# Side-chain replacements in a minibinder for a bacterial glyoxalase-family enzyme

The target is a bacterial enzyme of the catechol 2,3-dioxygenase-like lactoylglutathione lyase family. Its site centres on an exposed strand, the loop that follows it and the neighbouring sheet. The 80-residue binder meets this surface with its N-terminal loop and its first and third helices.

Target sequence: MTQPLAAPLTLGAHHVGLAVPDLDTARDFFRDGLGFELVAEKPDYPAAFLSDGTTLITLWQVEDPDTARPFDRRRNVGLHHLALAVADHDALAAVHERVKAYPGTAIEFAPGPMGPGASASHMICAIPGGIRIEFATPFA

Starting binder: SKKRKWGKDMTPEEYEEVIDESRGLLKKFSDKILSRHPGAPPEDVKRIQDLLAQINVEKNEDVLYDLMYELHAVPAKVAQ

Folding the sequences together gives this model.
Amino acid sequence: MTQPLAAPLTLGAHHVGLAVPDLDTARDFFRDGLGFELVAEKPDYPAAFLSDGTTLITLWQVEDPDTARPFDRRRNVGLHHLALAVADHDALAAVHERVKAYPGTAIEFAPGPMGPGASASHMICAIPGGIRIEFATPFA
Amino acid sequence: SKKRKWGKDMTPEEYEEVIDESRGLLKKFSDKILSRHPGAPPEDVKRIQDLLAQINVEKNEDVLYDLMYELHAVPAKVAQ
């Protein structure tokens, strides 16, 4: 019988790896669409590593985009979505405008309260390639 | 979007250019964070400098990417 843990064994996400159908398209979205900085590339996979200063996103191109299963939160066990924090409601609105104008995206839930009466707002989009990203403000 | 040759479609020279570019990208990222945070703890500044020096000379790709992961964590902490 093991002792109960006094605290979680982990300290949060070290990075988030995303499998994408087109590396160049996904990299450009994070860099040009969201202002992430490209910090490394692996030419052999291929992969690209991007940071917003806090969160490291690693993008990994699938082996064969033509035969890969598309992103589908309802039919594929895996990622349902990734949530990224934004500073406030003004930042959320800015993300919305940029994503809405960016080619290959879809707004799935426009900026609004996370739930009835919530002080935090969010939005959800599909990025180019189909992965779902949420953007959320802090709770007041 | 801009498509690039990857993997088997690259010459050895093109492959190494991407590796060298990645070393430069991490330096640029680190320099930006430090410039925005002039009060960063001296131990963090030194850690960044030491990791950049190791990255600059490392030839084993697996070790190089491990160092790149380790490097990112330091300016990411400073930016918080």
């Amino acid at each position: 019988m093991t002792q109960p843990l006094a605290a979680p064994l982990t300290l949060g996400a070290h990075h988030v790896g995303l499998a994408v159908p087109d590396l160049d398209t996904a990299r450009d979205f994070f860099r040009d669409g969201l202002g992430f900085e490209l910090v490394a590339e692996k030419p052999d996979y291929p992969a690209a590593f991007l940071s917003d200063g806090t969160t490291l996103i690693t993008l990994w191109q699938v082996e064969d985009p033509d035969t890969a299963r598309p992103f589908d939160r309802r039919r594929n066990v895996g990622l349902h979505h990734l949530a990224l924090a934004v500073a406030d409601h003004d930042a959320l609105a800015a993300v919305h405008e940029r994503v809405k104008a960016y080619p290959g995206t879809a707004i799935e839930f426009a900026p609004g309260p996370m739930g009835p009466g919530a002080s935090a707002s969010h939005m959800i989009c599909a990025i180019p390639g189909g992965i779902r990203i949420e953007f959320a403000t802090p709770f007041a | 979007s801009k498509k690039r040759k990857w993997g088997k479609d690259m010459t050895p020279e093109e492959y190494e250019e991407v590796i060298d570019e990645s070393r430069g990208l991490l330096k640029k990222f680190s320099d930006k964070i430090l410039s925005r945070h002039p009060g960063a703890p001296p131990e963090d500044v030194k850690r960044i400098q030491d990791l950049l020096a190791q990255i600059n000379v490392e030839k084993n790709e697996d070790v190089l990417y491990d160092l790149m992961y380790e490097l990112h964590a330091v300016p990411a902490k400073v930016a918080q």

All structures and binding outcomes here are computed predictions, and none has been measured. Each mutant is made from the running best, initially the starting binder, and compared with it.

## V18H + S22F + L26Y

In the binder's first helix, V18 rests on target E41 and P43, S22 touches A40 and hydrogen-bonds to the E41 backbone, and L26 covers V39. Is predicted binding lower or higher after V18H + S22F + L26Y?

Much lower, with no reliable bound arrangement. Three rings may crowd the target strand, but their individual effects cannot be separated.

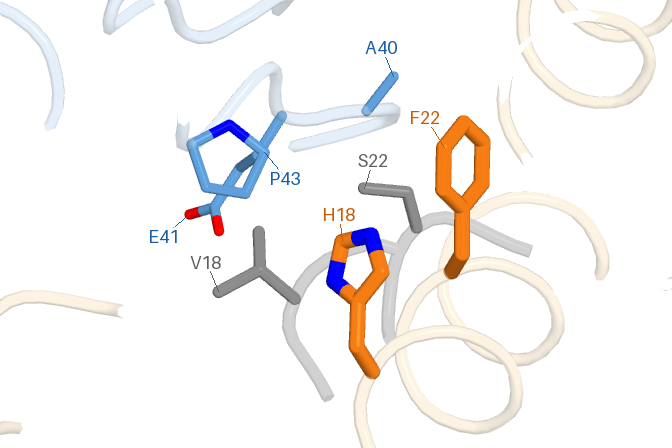
Binder S22F and V18H beside target A40, E41 and P43, with old side chains gray, new ones orange and target residues blue. The close-ups each come from a single predicted structure, whose polar contacts are dashed; the text goes by what most predictions agree on, which may be fewer bonds.

## Y15F + V18P + Y65R

Binder Y15 lies against target P43 and D44, and V18 against E41 and P43. Binder Y65 touches target E41 and K42 and hydrogen-bonds to the E41 backbone. Will these replacements let the binder engage more strongly?

No, far less strongly in the prediction, which cannot place the binder confidently. Proline may distort the helix, and arginine may repel target K42.

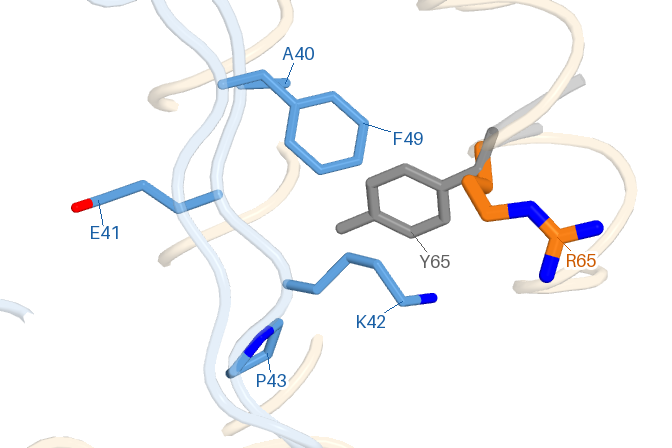
Binder Y65R, laid onto the earlier design's pose, near target A40, E41, K42, P43 and F49.

## L26F + F29N + A79S

Binder L26 touches target V39, F29 spans E37, V39, S51 and G53, and A79 grazes G53. Would this mutant be preferred over the running best?

No, the running best is predicted to bind better. Binder F26 reaches target V39 and A40, but N29 only brushes E37 and V39, and S79 makes no lasting contact. Binder M68 gains packing, while W6 and H72 lose hydrogen bonds. Losing the broad ring at 29 is one plausible cause.

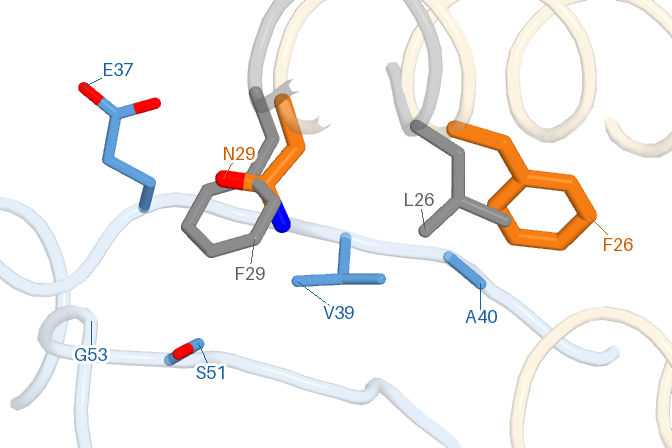
Binder F29N and L26F with target E37, V39, A40, S51 and G53.

## F29L

Binder F29 covers the target patch of E37, V39, S51 and G53. What would you expect from leucine alone here?

Expect much weaker binding: the prediction finds no dependable complex. Leucine is also hydrophobic, so the ring's reach and flat shape probably matter.

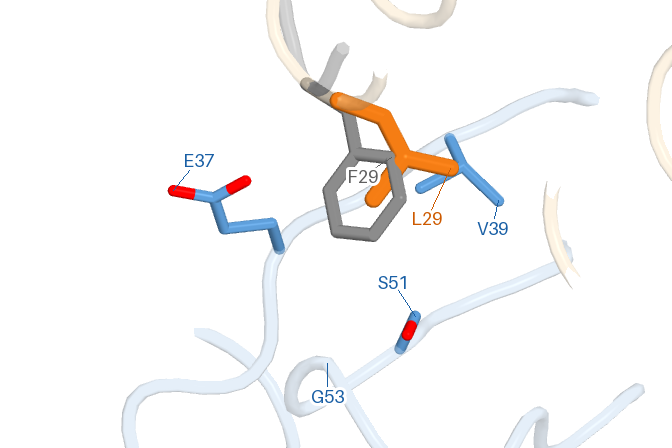
Binder F29L beside target E37, V39, S51 and G53.

## L25R

Binder L25 sits against target L38 and V39. Is predicted binding lower or higher with arginine?

Higher, and L25R joins the running best. Arginine keeps both contacts, probably through its hydrocarbon stem. Its charge may suit this generally acidic site, although it lies near target R31 and forms no salt bridge. Binder W6 loses its hydrogen bond to target D24 and H72 its packing on S51, so the contacts do not readily explain the gain.

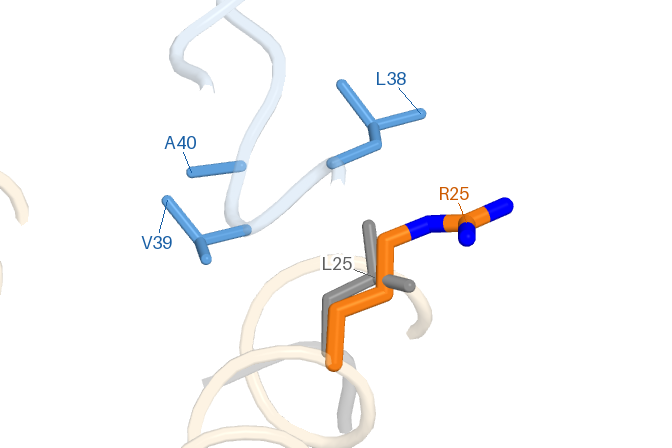
Binder L25R with target L38, V39 and A40.

## Y15Q

Binder Y15 leans on target P43 and D44. Will glutamine let the binder engage more strongly?

No, about as strongly, by prediction, so tyrosine stays. Glutamine touches only target P43, while binder W6 regains its hydrogen bond to target D24. An aromatic ring appears dispensable here.

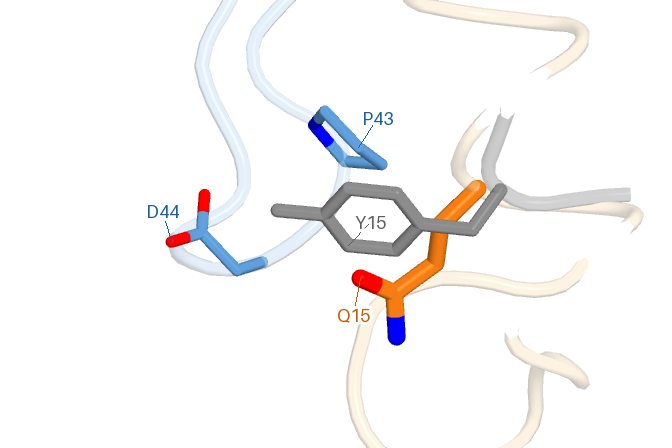
Binder Y15Q beside target P43 and D44.

## Y15K

The same binder tyrosine contacts target P43 and the acidic D44. Would lysine be preferred?

Yes, it is predicted to bind better, and Y15K is carried forward. Lysine preserves both contacts and adds a salt bridge to target D44. The binder's W6 hydrogen bond returns too, but it also did with glutamine, making the charge pair the likelier explanation.

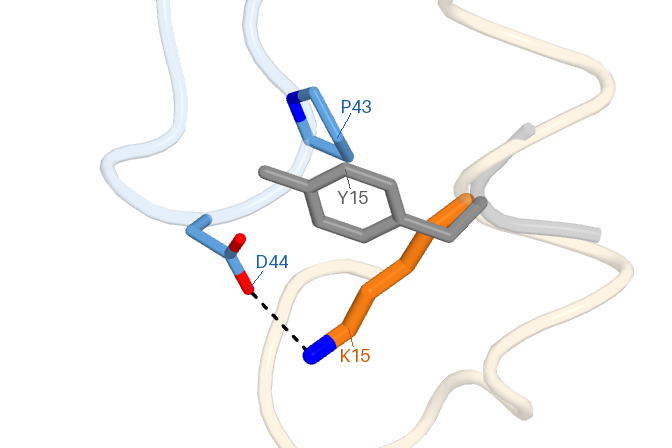
Binder Y15K beside target P43 and D44.

## E61S

Binder E61, in the third helix, lies near the like-charged target D44. What would you expect from serine?

Expect roughly unchanged binding, so the replacement is left out. Serine removes the like-charge pairing but makes no steady contact, suggesting that the repulsion costs little.

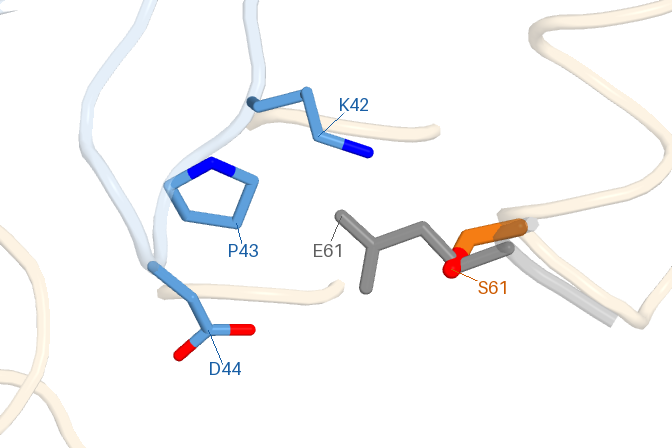
Binder E61S near target K42, P43 and D44.

## I19M

Binder I19 presses against the ring of target P43. Is predicted binding lower or higher with methionine?

Lower. Methionine only skims target P43, and a new salt bridge from binder E61 to target K42 does not compensate. Compact, branched isoleucine probably fits the proline better than a flexible chain.

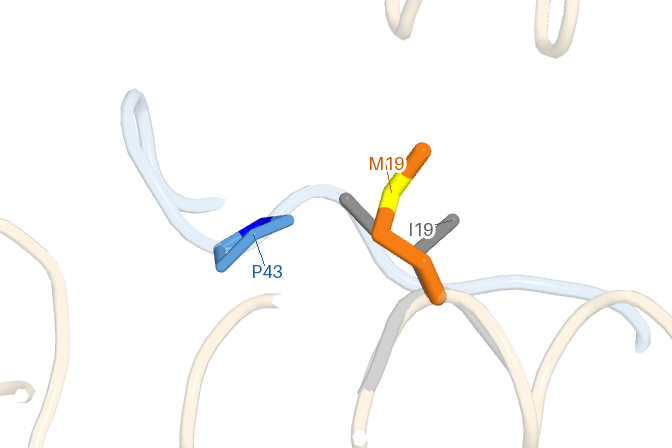
Binder I19M against target P43.

## P75L

Binder P75, in the third helix, makes only glancing contact with target G53. Will leucine let the binder engage more strongly?

Yes, more strongly in the prediction, and P75L enters the running best. Leucine also just grazes target G53, and binder K32 loses its packing on E37. Contacts do not explain the gain, but removing a proline may steady the helix.

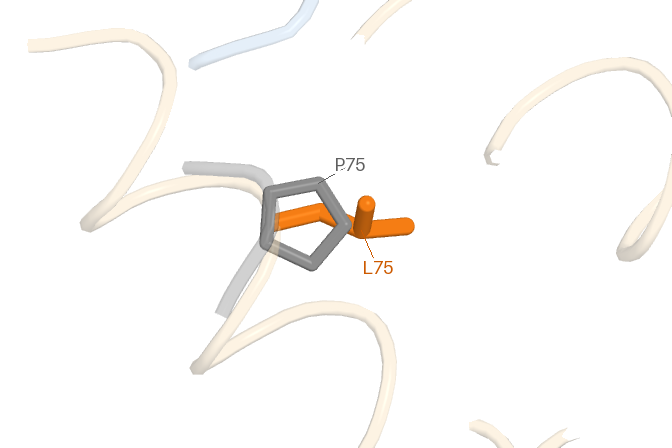
Binder P75L, with no target residue close enough to be drawn.

## V18Y

Binder V18 nestles against target E41 and P43. Would tyrosine be preferred over the running best?

No, the running best is expected to bind better. Tyrosine touches only target P43. Binder R4 also loses its backbone hydrogen bond to target D24, and K15 its packing on P43, suggesting that the larger ring displaces nearby contacts.

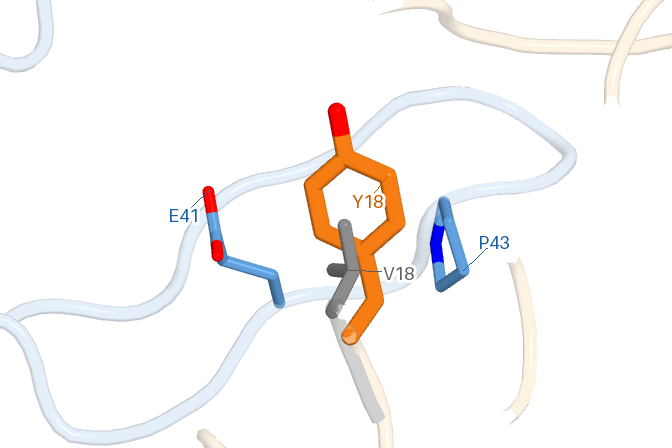
Binder V18Y with target E41 and P43.

## K15F + S22L + M68Q

Binder K15 touches target P43 and pairs with D44, S22 meets A40 and bonds to the E41 backbone, and M68 now rests on F49. What would you expect from these three replacements?

Expect far weaker binding, with no trustworthy placement of the binder. The mutant removes a positive charge, a hydroxyl and a hydrophobic side chain together, and any of these could contribute.

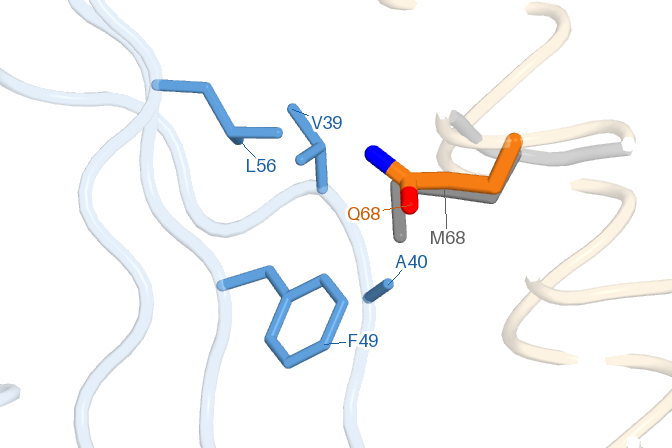
Binder M68Q near target V39, A40, F49 and L56.

## R36Q + E61S + L64F

Binder R36 and L64 have no persistent target contact, and E61 sits near target D44. Is predicted binding lower or higher after all three are replaced?

Higher, and the trio is carried forward. Binder Q36 and F64 still make no steady contact, while S61 brushes target K42. Since E61S alone made little difference earlier, the other replacements or the combination may help, perhaps through the binder's own fold. The contacts cannot settle this.

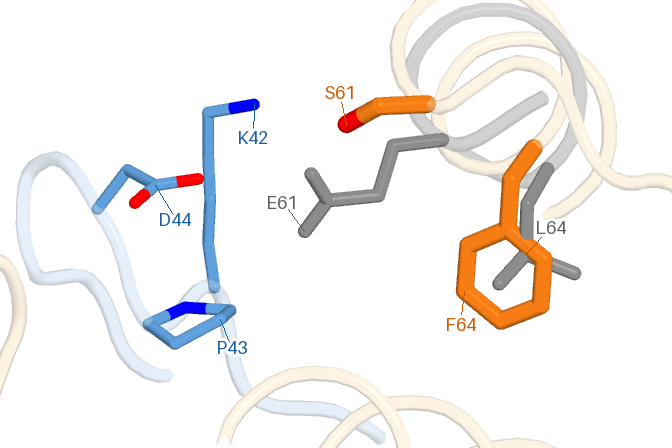
Binder E61S and L64F near target K42, P43 and D44.

## S1Q

Binder S1 lightly touches target D28. Will glutamine let the binder engage more strongly?

No, predicted binding is about the same, and serine stays. Glutamine finds no lasting partner, so this chain end probably contributes little.

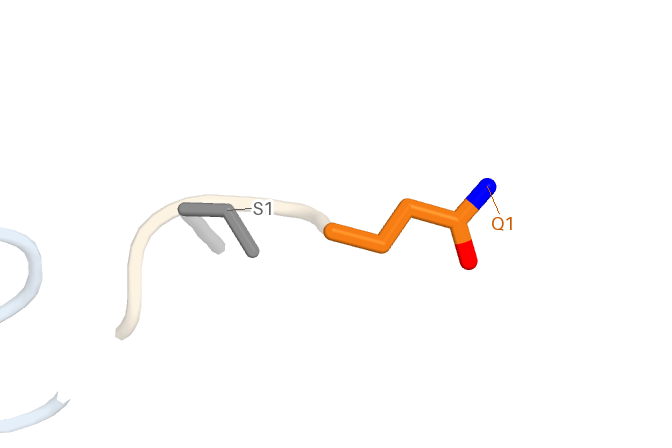
Binder S1Q, with the old binder laid onto the new pose and no target residue close enough to be drawn.

## H72A

Binder H72 hydrogen-bonds to target S51 and lies on L56. Would alanine be preferred?

No, neither is predicted to bind better, so histidine remains. Alanine still touches target L56, and binder Y69 trades contact with target H14 for T58. The lost hydrogen bond seems to be worth little.

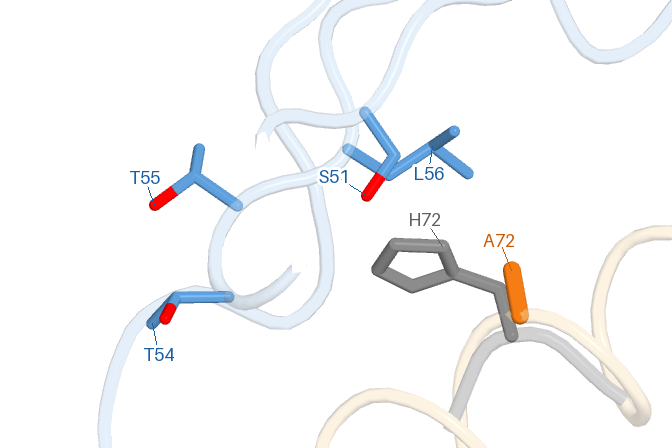
Binder H72A with target S51, T54, T55 and L56.

## S22Q + F29W + A73V

Binder S22 meets target A40 and the E41 backbone, F29 now covers E37, V39 and S51, and A73 has no stable contact. What would you expect from enlarging all three?

Expect much weaker binding, without a credible predicted complex. Crowding at 22 or 29 is plausible, but no single replacement can be blamed.

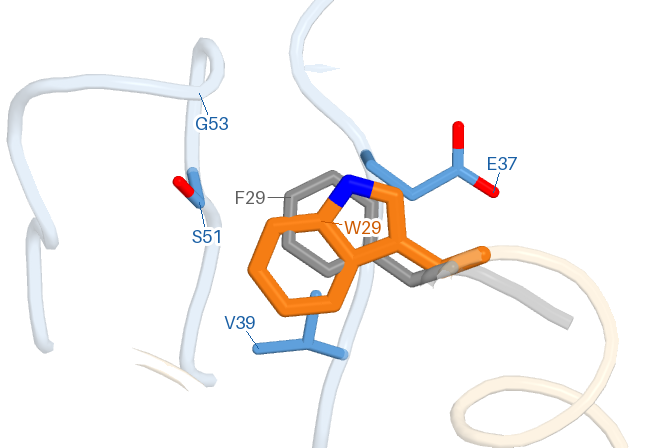
Binder F29W beside target E37, V39, S51 and G53.

## S22P

Binder S22 sits on target A40 and hydrogen-bonds to the E41 backbone. Is predicted binding lower or higher with proline?

Much lower. Proline keeps the A40 contact but cannot donate the hydrogen bond. Binder I19 loses target P43 and R25 loses V39, although F29 regains G53. Both the missing bond and a distorted helix probably matter.

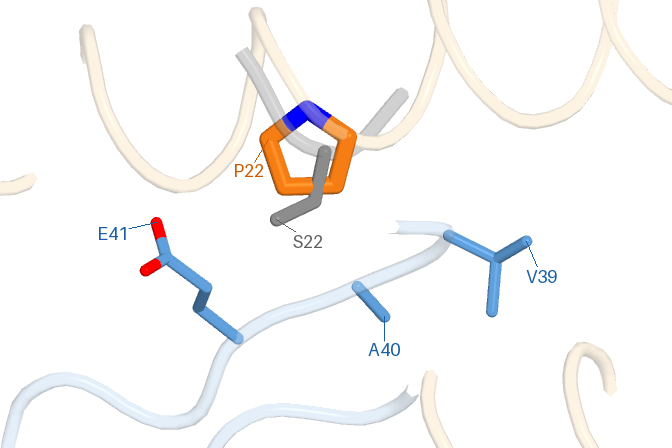
Binder S22P with target V39, A40 and E41.

## S22N + Y65F + Y69W

Binder S22 and Y65 both hydrogen-bond to the target's E41 backbone. S22 also touches target A40, Y65 touches E41, K42 and F49, and binder Y69 covers target H14, H15 and L56. Will this mutant engage more strongly?

No, far less strongly, by prediction. Binder N22 keeps serine's contacts, W69 adds target F49 and T58, and R25 gains a salt bridge to E41. However, binder F65 shifts from target E41 to A40 and lacks the hydrogen bond, while I19 loses P43. The missing hydroxyl is a suspect, though added bulk at 22 or 69 could also be responsible.

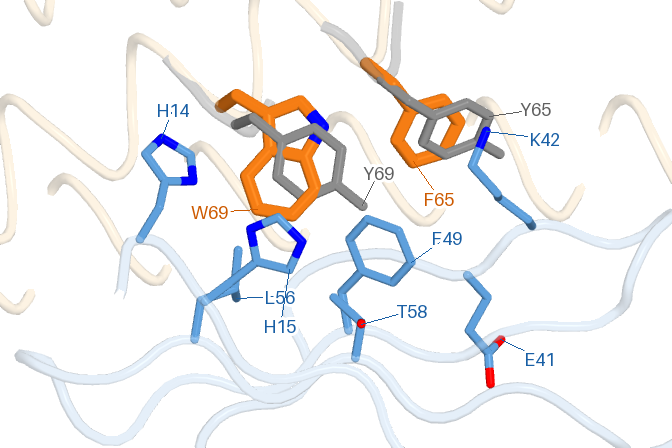
Binder Y69W and Y65F with target H14, H15, E41, K42, F49, L56 and T58.

## H72I

Binder H72 bonds to target S51 and rests against L56. Would isoleucine be preferred over the running best?

No, the two are predicted to bind about equally, and histidine is retained. Isoleucine gives up the hydrogen bond and touches target V39 and L56, while binder M68 reaches A40. Like alanine, it suggests a tolerant position.

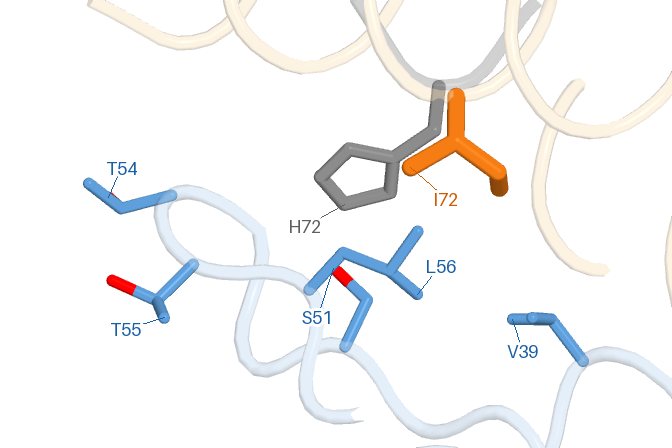
Binder H72I with target V39, S51, T54, T55 and L56.

## What the target wants from a binder

The best design carries Y15K + L25R + R36Q + E61S + L64F + P75L. It has a confidently modelled interface and is predicted to bind far better than the start.

Final binder: SKKRKWGKDMTPEEKEEVIDESRGRLKKFSDKILSQHPGAPPEDVKRIQDLLAQINVEKNSDVFYDLMYELHAVLAKVAQ

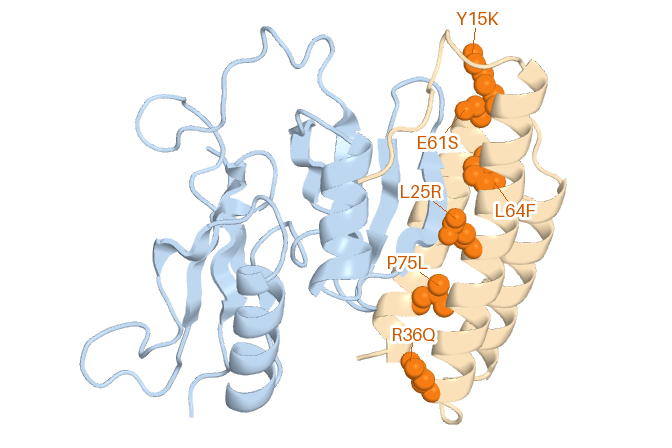
The final complex, with the target pale blue, the binder pale orange and side chains that differ from the start as orange spheres.

The predictions favor a close fit along the target strand from E37 to K42 and around P43. The binder needs phenylalanine at 29 over target E37, V39 and S51, and does best with compact, branched V18 and I19 against P43. Binder S22 and Y65 hydrogen-bond to the target's E41 backbone and are worth keeping, although Y65 is never replaced alone.

Positive charge is favored at binder 15, where lysine pairs with target D44, and at 25, where arginine still packs on L38 and V39. Leucine is preferred to proline at binder 75, and Q36, S61 and F64 help as a group, for reasons the contacts leave open. Binder positions 1 and 72 tolerate the replacements tried.

The modelled interface also draws on the binder's N-terminal loop, where K3 and R4 pair with target D22 and E41, W6 bonds to D24, and G7 and M10 meet P43. Binder L26 rests on target V39, K32 pairs with E37, and M68, Y69 and A76 lie on the neighbouring surface. None of these is tested alone.

The predictions argue against shrinking the ring at binder 29, adding bulk at 18, using methionine at 19 or placing proline at 22. Extra contacts elsewhere do not make up for disturbing this central fit.